The target was a bacterial NIPSNAP domain-containing protein.

Target sequence: MDWGLHERKEGAMIVELRTYRLKAGCCEAFLEAFRAKSMPAHAEIGMKIAGPWVSLEEPDTFFFMRGFPDMESREPMKAKFYEGELWKRELEAQLMPMIVSYEVVLVEMREDGVKWT

Starting nanobody, numbered sequentially along the chain: QVQLQESGGGLVQPGGSLRLSCAASGSISSVDSVGWYRQAPGKQREPVAISTSSGTLTYAEPVKGRFTISRDNAQNKVYLQMNSLKPEDTAVYYCWLMRPRYDFRSWGQGTQVTVSS

Computed backbone of the complex, before any changes:
């Protein structure tokens, strides 16, 4: 048996499951900026996005997934976004005042198990 | 893990002033977002003032013109000068530090501010 075949995880990726709780009344404005600016910037860097999804039961709460090819690529890709001009000049000041809290759960999953944008 | 400790809360009459201080157990750098949140009884924790990593200062609408956030990176401290205090400013105030790139979040145990005649 070829040892290398048992060591590969074909189609595996690293995914952040992200939950955001926003200041009351801010969800529409946050998601407008998220869809118009954050998502295209993520795509340009090569980070995959699934969502966003708004909570049906908790007001001003939404979710999304952020995917990376592997654990080693995660930090450098996030660095490109957060050290980029869009984050520094616009998004940090626009978005951070709307955030009450957020949570991140890091998982491994199959790439073909989710419809990425 | 950075530990944050607030001080400077207390009882004050309407129209009075307080200066809150937040001491960090580690370095606060220019790449950190720092801020203050508050929570009144029975209410959601809400942002009050944020100093972003790019140096932008943002304030919640009810406190604009009355509160001033500042930071002293040499001393690893964050301050909130609160002037013209009102009864509706009564809350527990929390110092907060975030490094979004690393999903690092820390906040203190809180300090009580009570504005009452």
């Amino acid at each position: 048996m070829d040892w290398g075949l048992h060591e590969r995880k074909e189609g595996a990726m690293i995914v952040e499951l992200r939950t955001y709780r926003l200041k009351a009344g801010c969800c529409e404005a946050f998601l407008e900026a998220f869809r118009a600016k954050s998502m295209p910037a993520h795509a340009e860097i090569g980070m995959k996005i699934a969502g966003p999804w708004v909570s049906l039961e908790e007001p001003d709460t939404f979710f999304f997934m952020r995917g990376f090819p592997d654990m080693e690529s995660r930090e450098p890709m996030k660095a490109k976004f957060y050290e980029g001009e869009l984050w520094k000049r616009e998004l940090e000041a626009q978005l951070m005042p709307m955030i009450v809290s957020y949570e991140v759960v890091l998982v491994e999953m199959r790439e073909d198990g989710v419809k990425w944008t | 893990q950075v530990q944050l400790q607030e001080s400077g809360g207390g009882l004050v009459q309407p129209g009075g002033s307080l200066r809150l201080s937040c001491a960090a157990s580690g370095s606060i750098s220019s790449v950190d977002s720092v801020g203050w949140y508050r929570q009144a009884p029975g209410k959601q924790r809400e942002p009050v003032a944020i100093s972003t990593s790019s140096g932008t200062l943002t304030y919640a609408e009810p406190v604009k013109g009355r509160f001033t956030i500042s930071r002293d990176n040499a001393q690893n401290k964050v301050y909130l000068q609160m002037n013209s205090l009102k009864p509706e400013d009564t809350a527990v105030y929390y110092c907060w530090l975030m490094r979004p790139r690393y999903d690092f979040r820390s906040w203190g145990q809180g300090t009580q501010v009570t504005v009452s005649s």

Every structure and outcome here was predicted by computer, and none was tested experimentally.

## Trial 1

Carrying Ser33Asp/Thr52Arg, the binder was predicted to bind far more weakly than the starting design. Ser33 in CDR1 had hydrogen-bonded to the target's Glu92, and Thr52 in CDR2 had rested against Glu92 and Ala93. The variant could not be placed reliably. Aspartate may have repelled the glutamate, or arginine may have been too bulky.

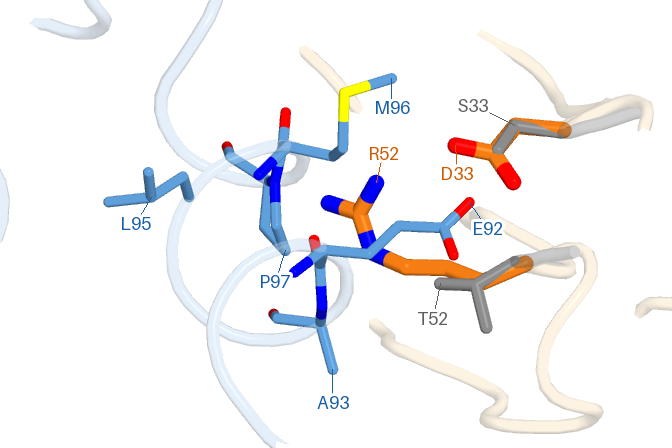
Ser33Asp/Thr52Arg overlaid on the earlier pose near target Glu92, Ala93 and Met96, with old side chains gray, new ones orange and target residues blue. Throughout, dashed lines are the polar contacts of just the one model drawn; only those that persist from model to model count as bonds in the text.

## Trial 2

The predicted affinity of Pro100Asp/Tyr102Leu came out far behind the running best. In CDR3, Pro100 had lain against the target's Tyr82 and Trp87, and the binder's Tyr102 against Glu75. No dependable pose emerged, though a charge beside two aromatic rings was plausibly costly.

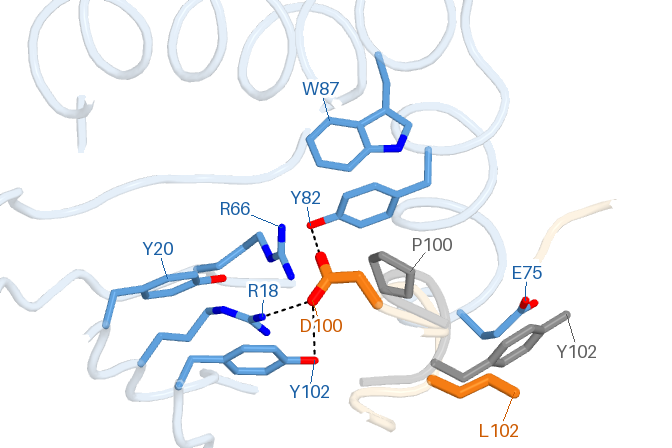
Pro100Asp/Tyr102Leu with target Glu75, Tyr82 and Trp87.

## Trial 3

For Thr52Ile/Arg101Tyr/Asp103Phe/Arg105Ile, the computed verdict was severely detrimental. In CDR3, Arg101 had formed salt bridges with the target's Glu75 and Glu83, and Asp103 with Arg18, Arg74 and Lys78. Uncharged rings could replace neither set, which may help explain why the model found no convincing complex.

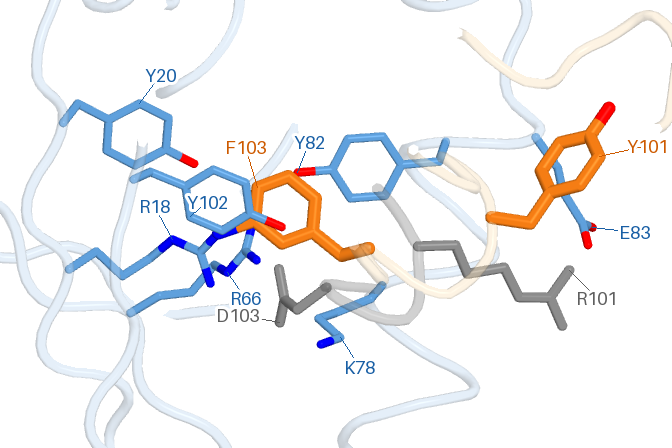
Arg101Tyr and Asp103Phe with target Arg18, Lys78, Tyr82 and Glu83.

## Trial 4

Think of Ser53Ile/Arg105Val as a neutral change for predicted binding. In CDR2, Ile53 kept the backbone hydrogen bond to the target's Glu92 and traded serine's side-chain bond for packing. Val105 only grazed the target's Tyr102, whose backbone the arginine had bonded to, and the binder's Thr58 left Pro97. Those losses were apparently affordable or offset, and the starting design stayed.

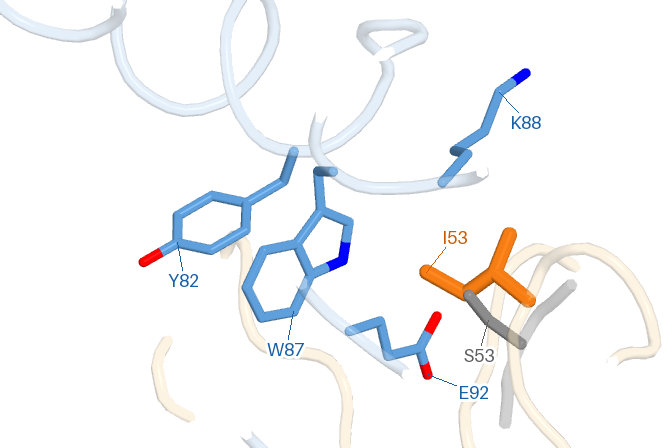
Ser53Ile with target Lys88 and Glu92.

## Trial 5

I'd call Ser53Asp a heavy loser for predicted binding. Serine had made two hydrogen bonds to the target's Glu92, whereas the variant had no trustworthy pose. Replacing a hydroxyl donor with a negative charge beside a glutamate probably contributed.

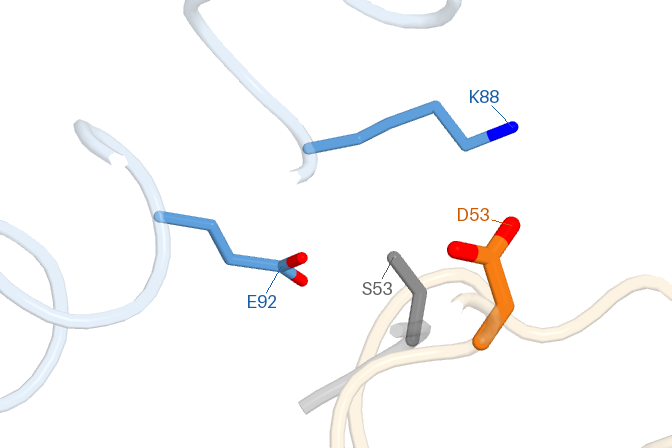
Ser53Asp with target Lys88 and Glu92.

## Trial 6

Carrying Ser33Leu/Met98Phe, the binder was predicted to be far stronger, and it became the running best. Leu33 gave up the hydrogen bond to the target's Glu92 and nestled against Glu92 and Met96. Phe98 in CDR3 kept methionine's partners, the target's Met96 and Tyr102. Elsewhere, framework Pro47 reached Lys23, while Ile50 lost Pro97 and Asp103 lost Arg74. Better hydrophobic cover for Met96 seemed the likely reason, though the two mutations' shares were unknown.

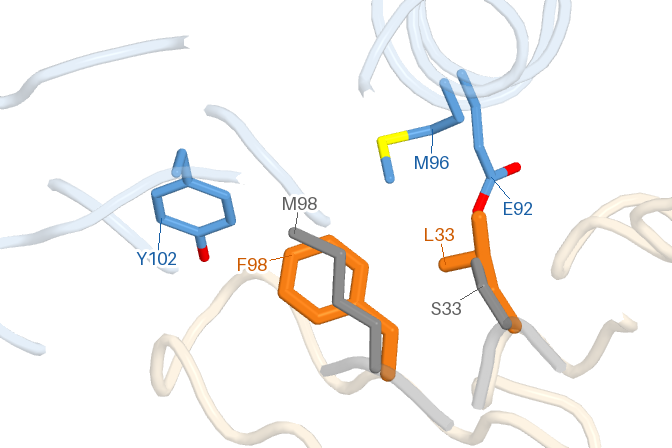
Ser33Leu/Met98Phe with target Glu92, Met96 and Tyr102.

## Trial 7

The modelled affinity of Leu33Ile/Ser54Arg/Arg101Asn/Arg105Leu fell far short of the running best. Ile33 kept leucine's partners, Arg54 in CDR2 gained a salt bridge to the target's Glu85, and Leu105 made no lasting contact. Asn101 hydrogen-bonded to the target's Glu83 and Lys78 but lacked arginine's two salt bridges. I suspected that loss, although four simultaneous mutations left the cause open.

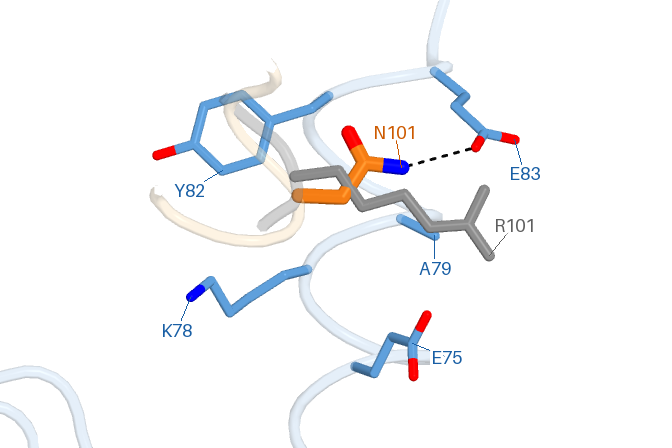
Arg101Asn with target Glu75, Lys78 and Glu83.

## Trial 8

For Val31Thr, the predicted verdict was beneficial, and the mutation was carried forward. Neither residue at this CDR1 position touched the target consistently, so the contacts did not explain the gain.

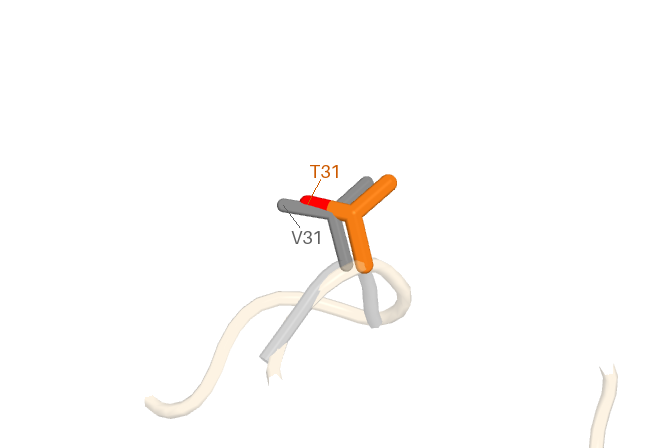
Val31Thr, with no target residue close enough to be drawn.

## Trial 9

Think of Ser54Tyr as making no real difference to predicted binding. Serine's hydrogen bond to the backbone of the target's Lys88 gave way to a ring lying against Lys88 and Arg89. Their long side chains offer a ring some surface, and the trade seemed even. Ser54 stayed.

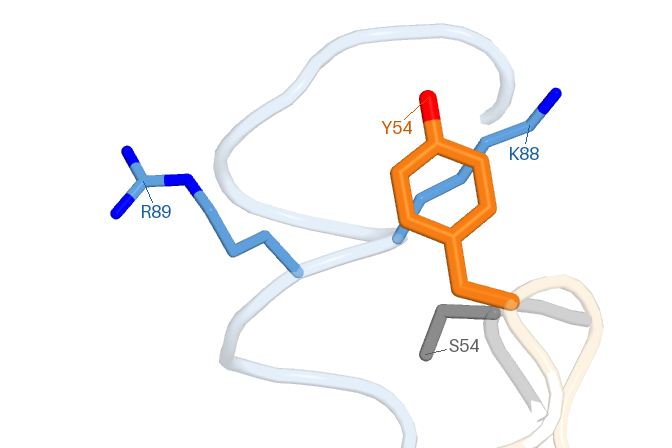
Ser54Tyr with target Lys88 and Arg89.

## Trial 10

I'd call Phe98Val a major loser for modelled binding. Phenylalanine had pressed against the target's Met96 and Tyr102, which valine scarcely reached. The binder's Asp103 also lost a hydrogen bond to that tyrosine, though it regained Arg74. Position 98 apparently needed reach as well as hydrophobicity.

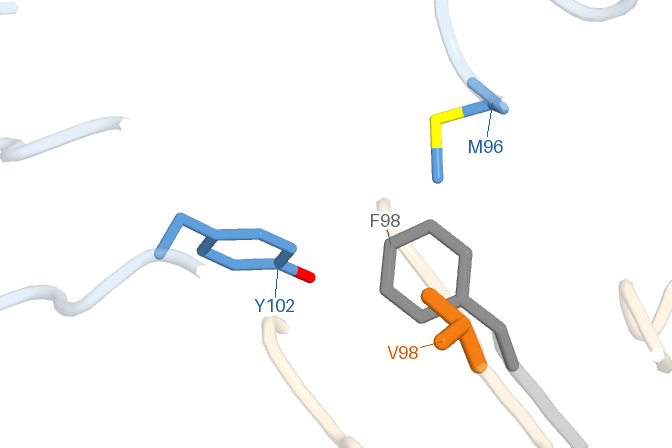
Phe98Val with target Met96 and Tyr102.

## Trial 11

Carrying Ile50Thr/Thr52Ile/Thr58Ile/Asp103Glu, the binder was expected to be much weaker than the running best. The three CDR2 residues had covered the target's helical stretch at Glu92, Ala93, Met96 and Pro97. Glu103 kept the charge that had paired with Arg18 and Lys78, on a longer side chain. Without a reliable pose, no single mutation could be blamed.

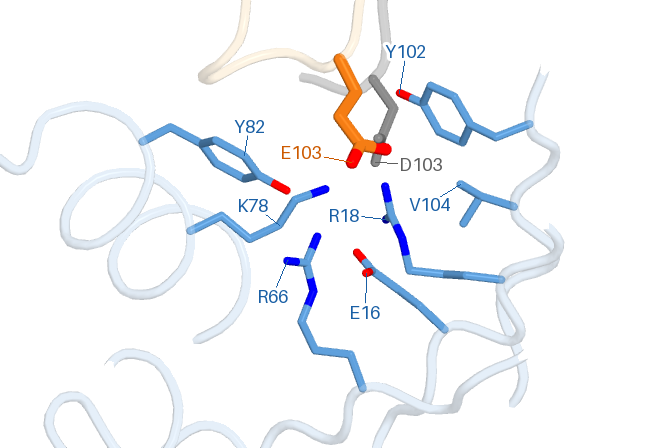
Asp103Glu overlaid on the earlier pose, with target Glu16, Arg18 and Lys78.

## Trial 12

The computed affinity of Thr58Ile/Tyr102Phe came out well behind. Ile58 still met the target's Ala93 and Pro97, but the binder's Phe102, lacking the hydroxyl, hardly brushed Glu75. In the framework, Tyr37 lost its hydrogen bond to the backbone of the target's Ile99, and Gln44 lost Val100. Those distant losses suggested that the binder had shifted.

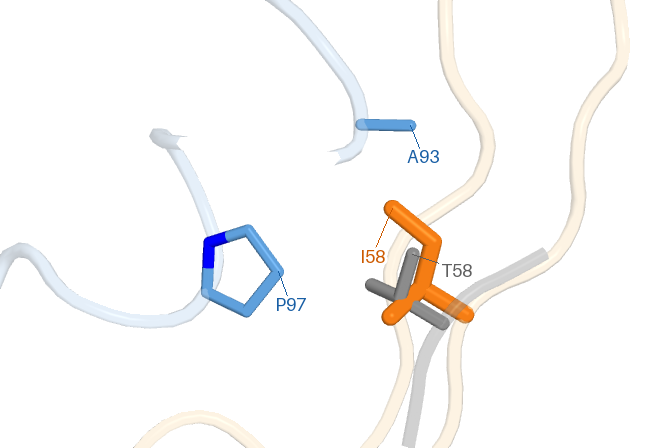
Thr58Ile with target Ala93 and Pro97.

## Trial 13

For Pro100Leu/Arg101Tyr, the modelled verdict was strongly detrimental. No credible pose was found. The pair removed a rigid proline from beside the target's Tyr82 and Trp87, along with the charge that engaged Glu75 and Glu83. Either loss might have unsettled CDR3.

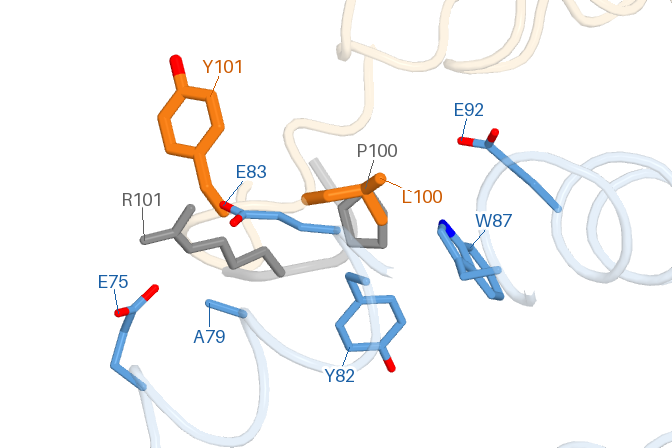
Pro100Leu/Arg101Tyr overlaid on the earlier pose, with target Glu75, Tyr82, Glu83 and Trp87.

## Trial 14

Think of Asp32Asn/Ser54Tyr/Phe104Tyr/Arg105Ser as an upgrade to predicted binding, and all four mutations were kept. Tyr54 again lay against the target's Lys88 and Arg89, and now also hydrogen-bonded to Glu85. Asn32, Tyr104 and Ser105 made no persistent target contact, so the arginine's hold on the target's Tyr102 was gone. Because Ser54Tyr alone had been neutral, the gain seemed to need at least one of its companions.

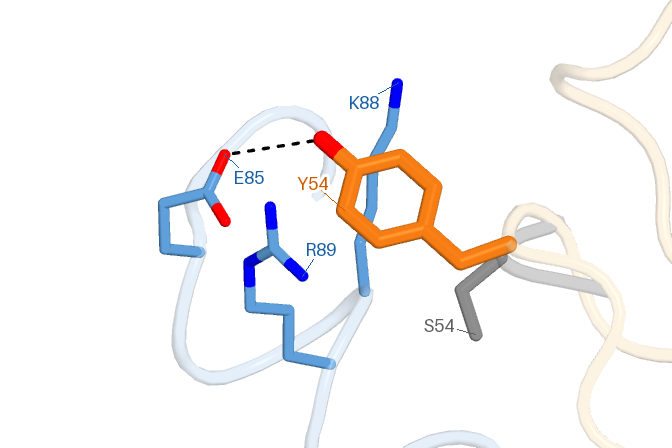
Ser54Tyr with target Glu85, Lys88 and Arg89.

## Trial 15

I'd call Ser53Asn/Pro100Phe/Arg101Met/Tyr102Asp a big loser for predicted binding. Asn53 lost serine's hydrogen bonds to the target's Glu92, Met101 lost both salt bridges, and Asp102 put a negative charge near Glu75. The binder's Tyr37 also let go of Ile99 and Val100. Phe100 kept proline's aromatic partners and added the target's Met96, but that apparently could not make up for the rest.

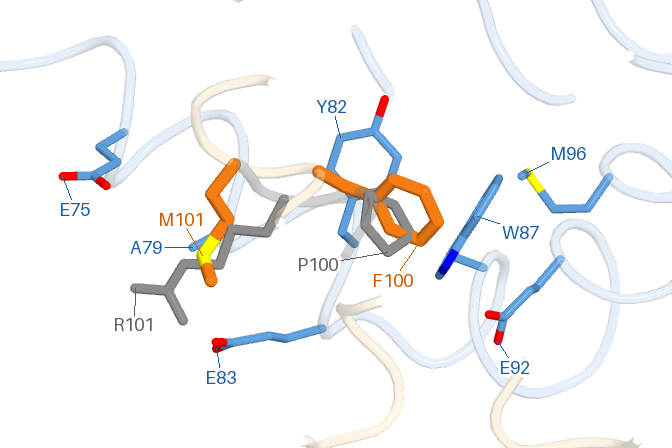
Pro100Phe and Arg101Met with target Glu75, Tyr82, Glu83, Trp87 and Met96.

## Trial 16

Carrying Thr52Ile, the binder was predicted to be far weaker than the running best. Isoleucine still touched the target's Glu92 and Ala93, yet framework Tyr37 and Gln44 lost their contacts with Ile99 and Val100. The larger side chain may have nudged the binder out of position, which would fit the earlier losses involving isoleucine or arginine here.

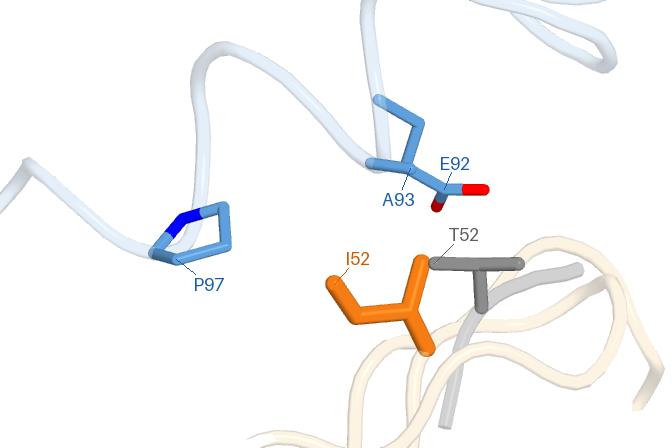
Thr52Ile with target Glu92, Ala93 and Pro97.

## Trial 17

The predicted affinity of Ser53Asn trailed the running best by a wide margin. Serine had touched the target's Lys88 and bonded twice to Glu92, whereas asparagine barely reached Glu92. The neighbouring Tyr54 also lost Glu85 and Arg89. Since isoleucine had been tolerated with the backbone bond intact, preserving that bond probably mattered more than size or polarity.

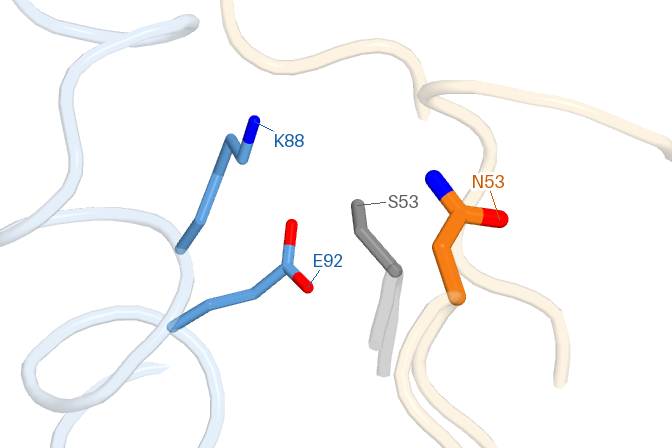
Ser53Asn with target Lys88 and Glu92.

## Trial 18

For Asp103Asn, the computed verdict was sharply detrimental. Asparagine kept the hydrogen bond to the target's Tyr102 but lost the salt bridges to Arg18 and Lys78, and the contact with Val104. With the shape almost unchanged, this pointed to the charge, whose benefit apparently outweighed any repulsion from the target's nearby Glu16.

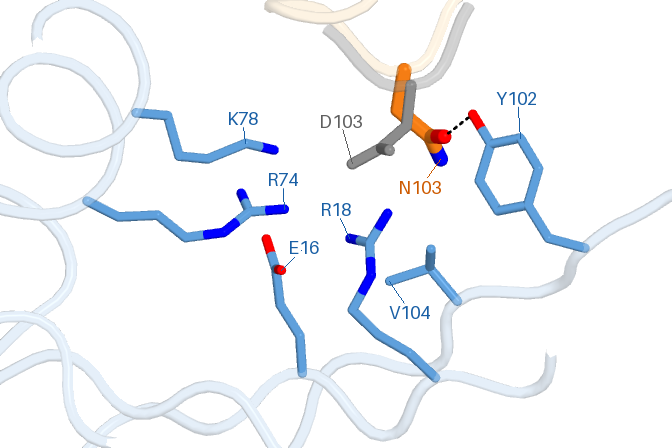
Asp103Asn with target Glu16, Arg18, Lys78 and Tyr102.

## Trial 19

Think of Thr56Trp/Trp96Val/Pro100Leu/Asp103Trp as a steep downgrade to predicted binding. The mutations added bulk where Thr56 had met the target's Ala93, took a large ring off Met96, and replaced both the CDR3 proline and the aspartate. The model could not settle on a pose. Losing Asp103's charge was a likely contributor, given the previous trial.

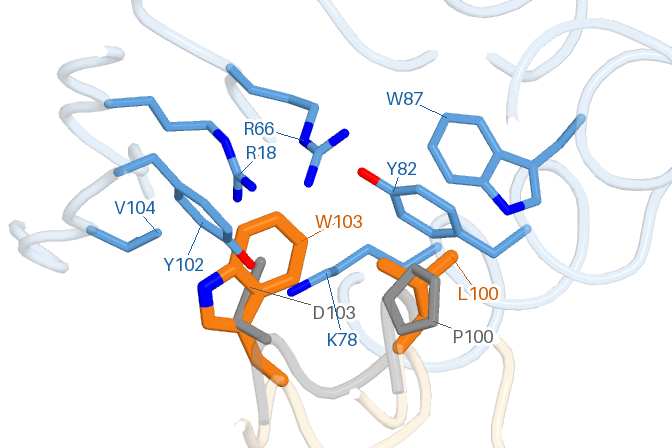
Pro100Leu and Asp103Trp overlaid on the earlier pose, with target Arg18, Lys78, Tyr82 and Trp87.

## The overall best

The best design came from trial 14 and carried Val31Thr/Asp32Asn/Ser33Leu/Ser54Tyr/Met98Phe/Phe104Tyr/Arg105Ser. It was predicted to bind far better than the start, with a confidently modelled interface.

Final sequence: QVQLQESGGGLVQPGGSLRLSCAASGSISSTNLVGWYRQAPGKQREPVAISTSYGTLTYAEPVKGRFTISRDNAQNKVYLQMNSLKPEDTAVYYCWLFRPRYDYSSWGQGTQVTVSS

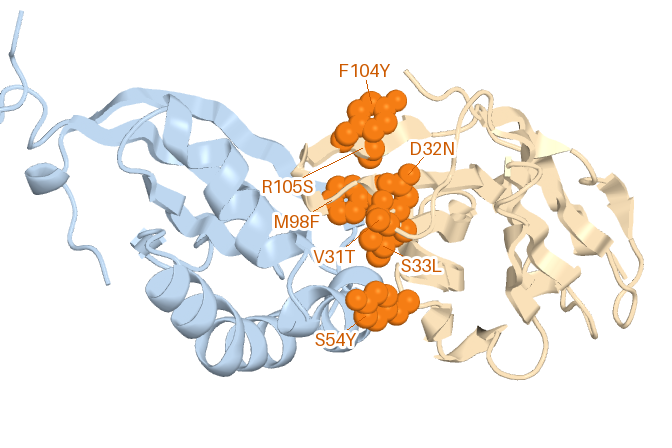
The final complex, with the target pale blue, the binder pale orange and the side chains that differ from the start as orange spheres.

## What the target wanted

The predictions favored hydrophobic cover for the target's Met96, supplied by the binder's Leu33, Ile50, Trp96 and Phe98. Position 98 needed a side chain long enough to reach both Met96 and the target's Tyr102.

They also favored matched charges in CDR3, with Asp103 facing the target's Arg18 and Lys78, and Arg101 facing Glu75 and Glu83. Pro100 suited the target's Tyr82 and Trp87. Every variant that replaced Pro100 or Arg101 fared badly, though neither was changed alone, and even glutamate at 103 appeared only in a losing combination.

Against the target's Glu92 and Ala93, the predictions favored a small threonine at 52 and a residue at 53 that preserved the backbone hydrogen bond, as serine did. Positions 54 and 105 were more forgiving. The things to avoid were extra bulk at 52, aspartate or asparagine at 53, a short side chain at 98, a neutral residue at 103, and changes that pulled framework Tyr37 and Gln44 away from the target's Ile99 and Val100.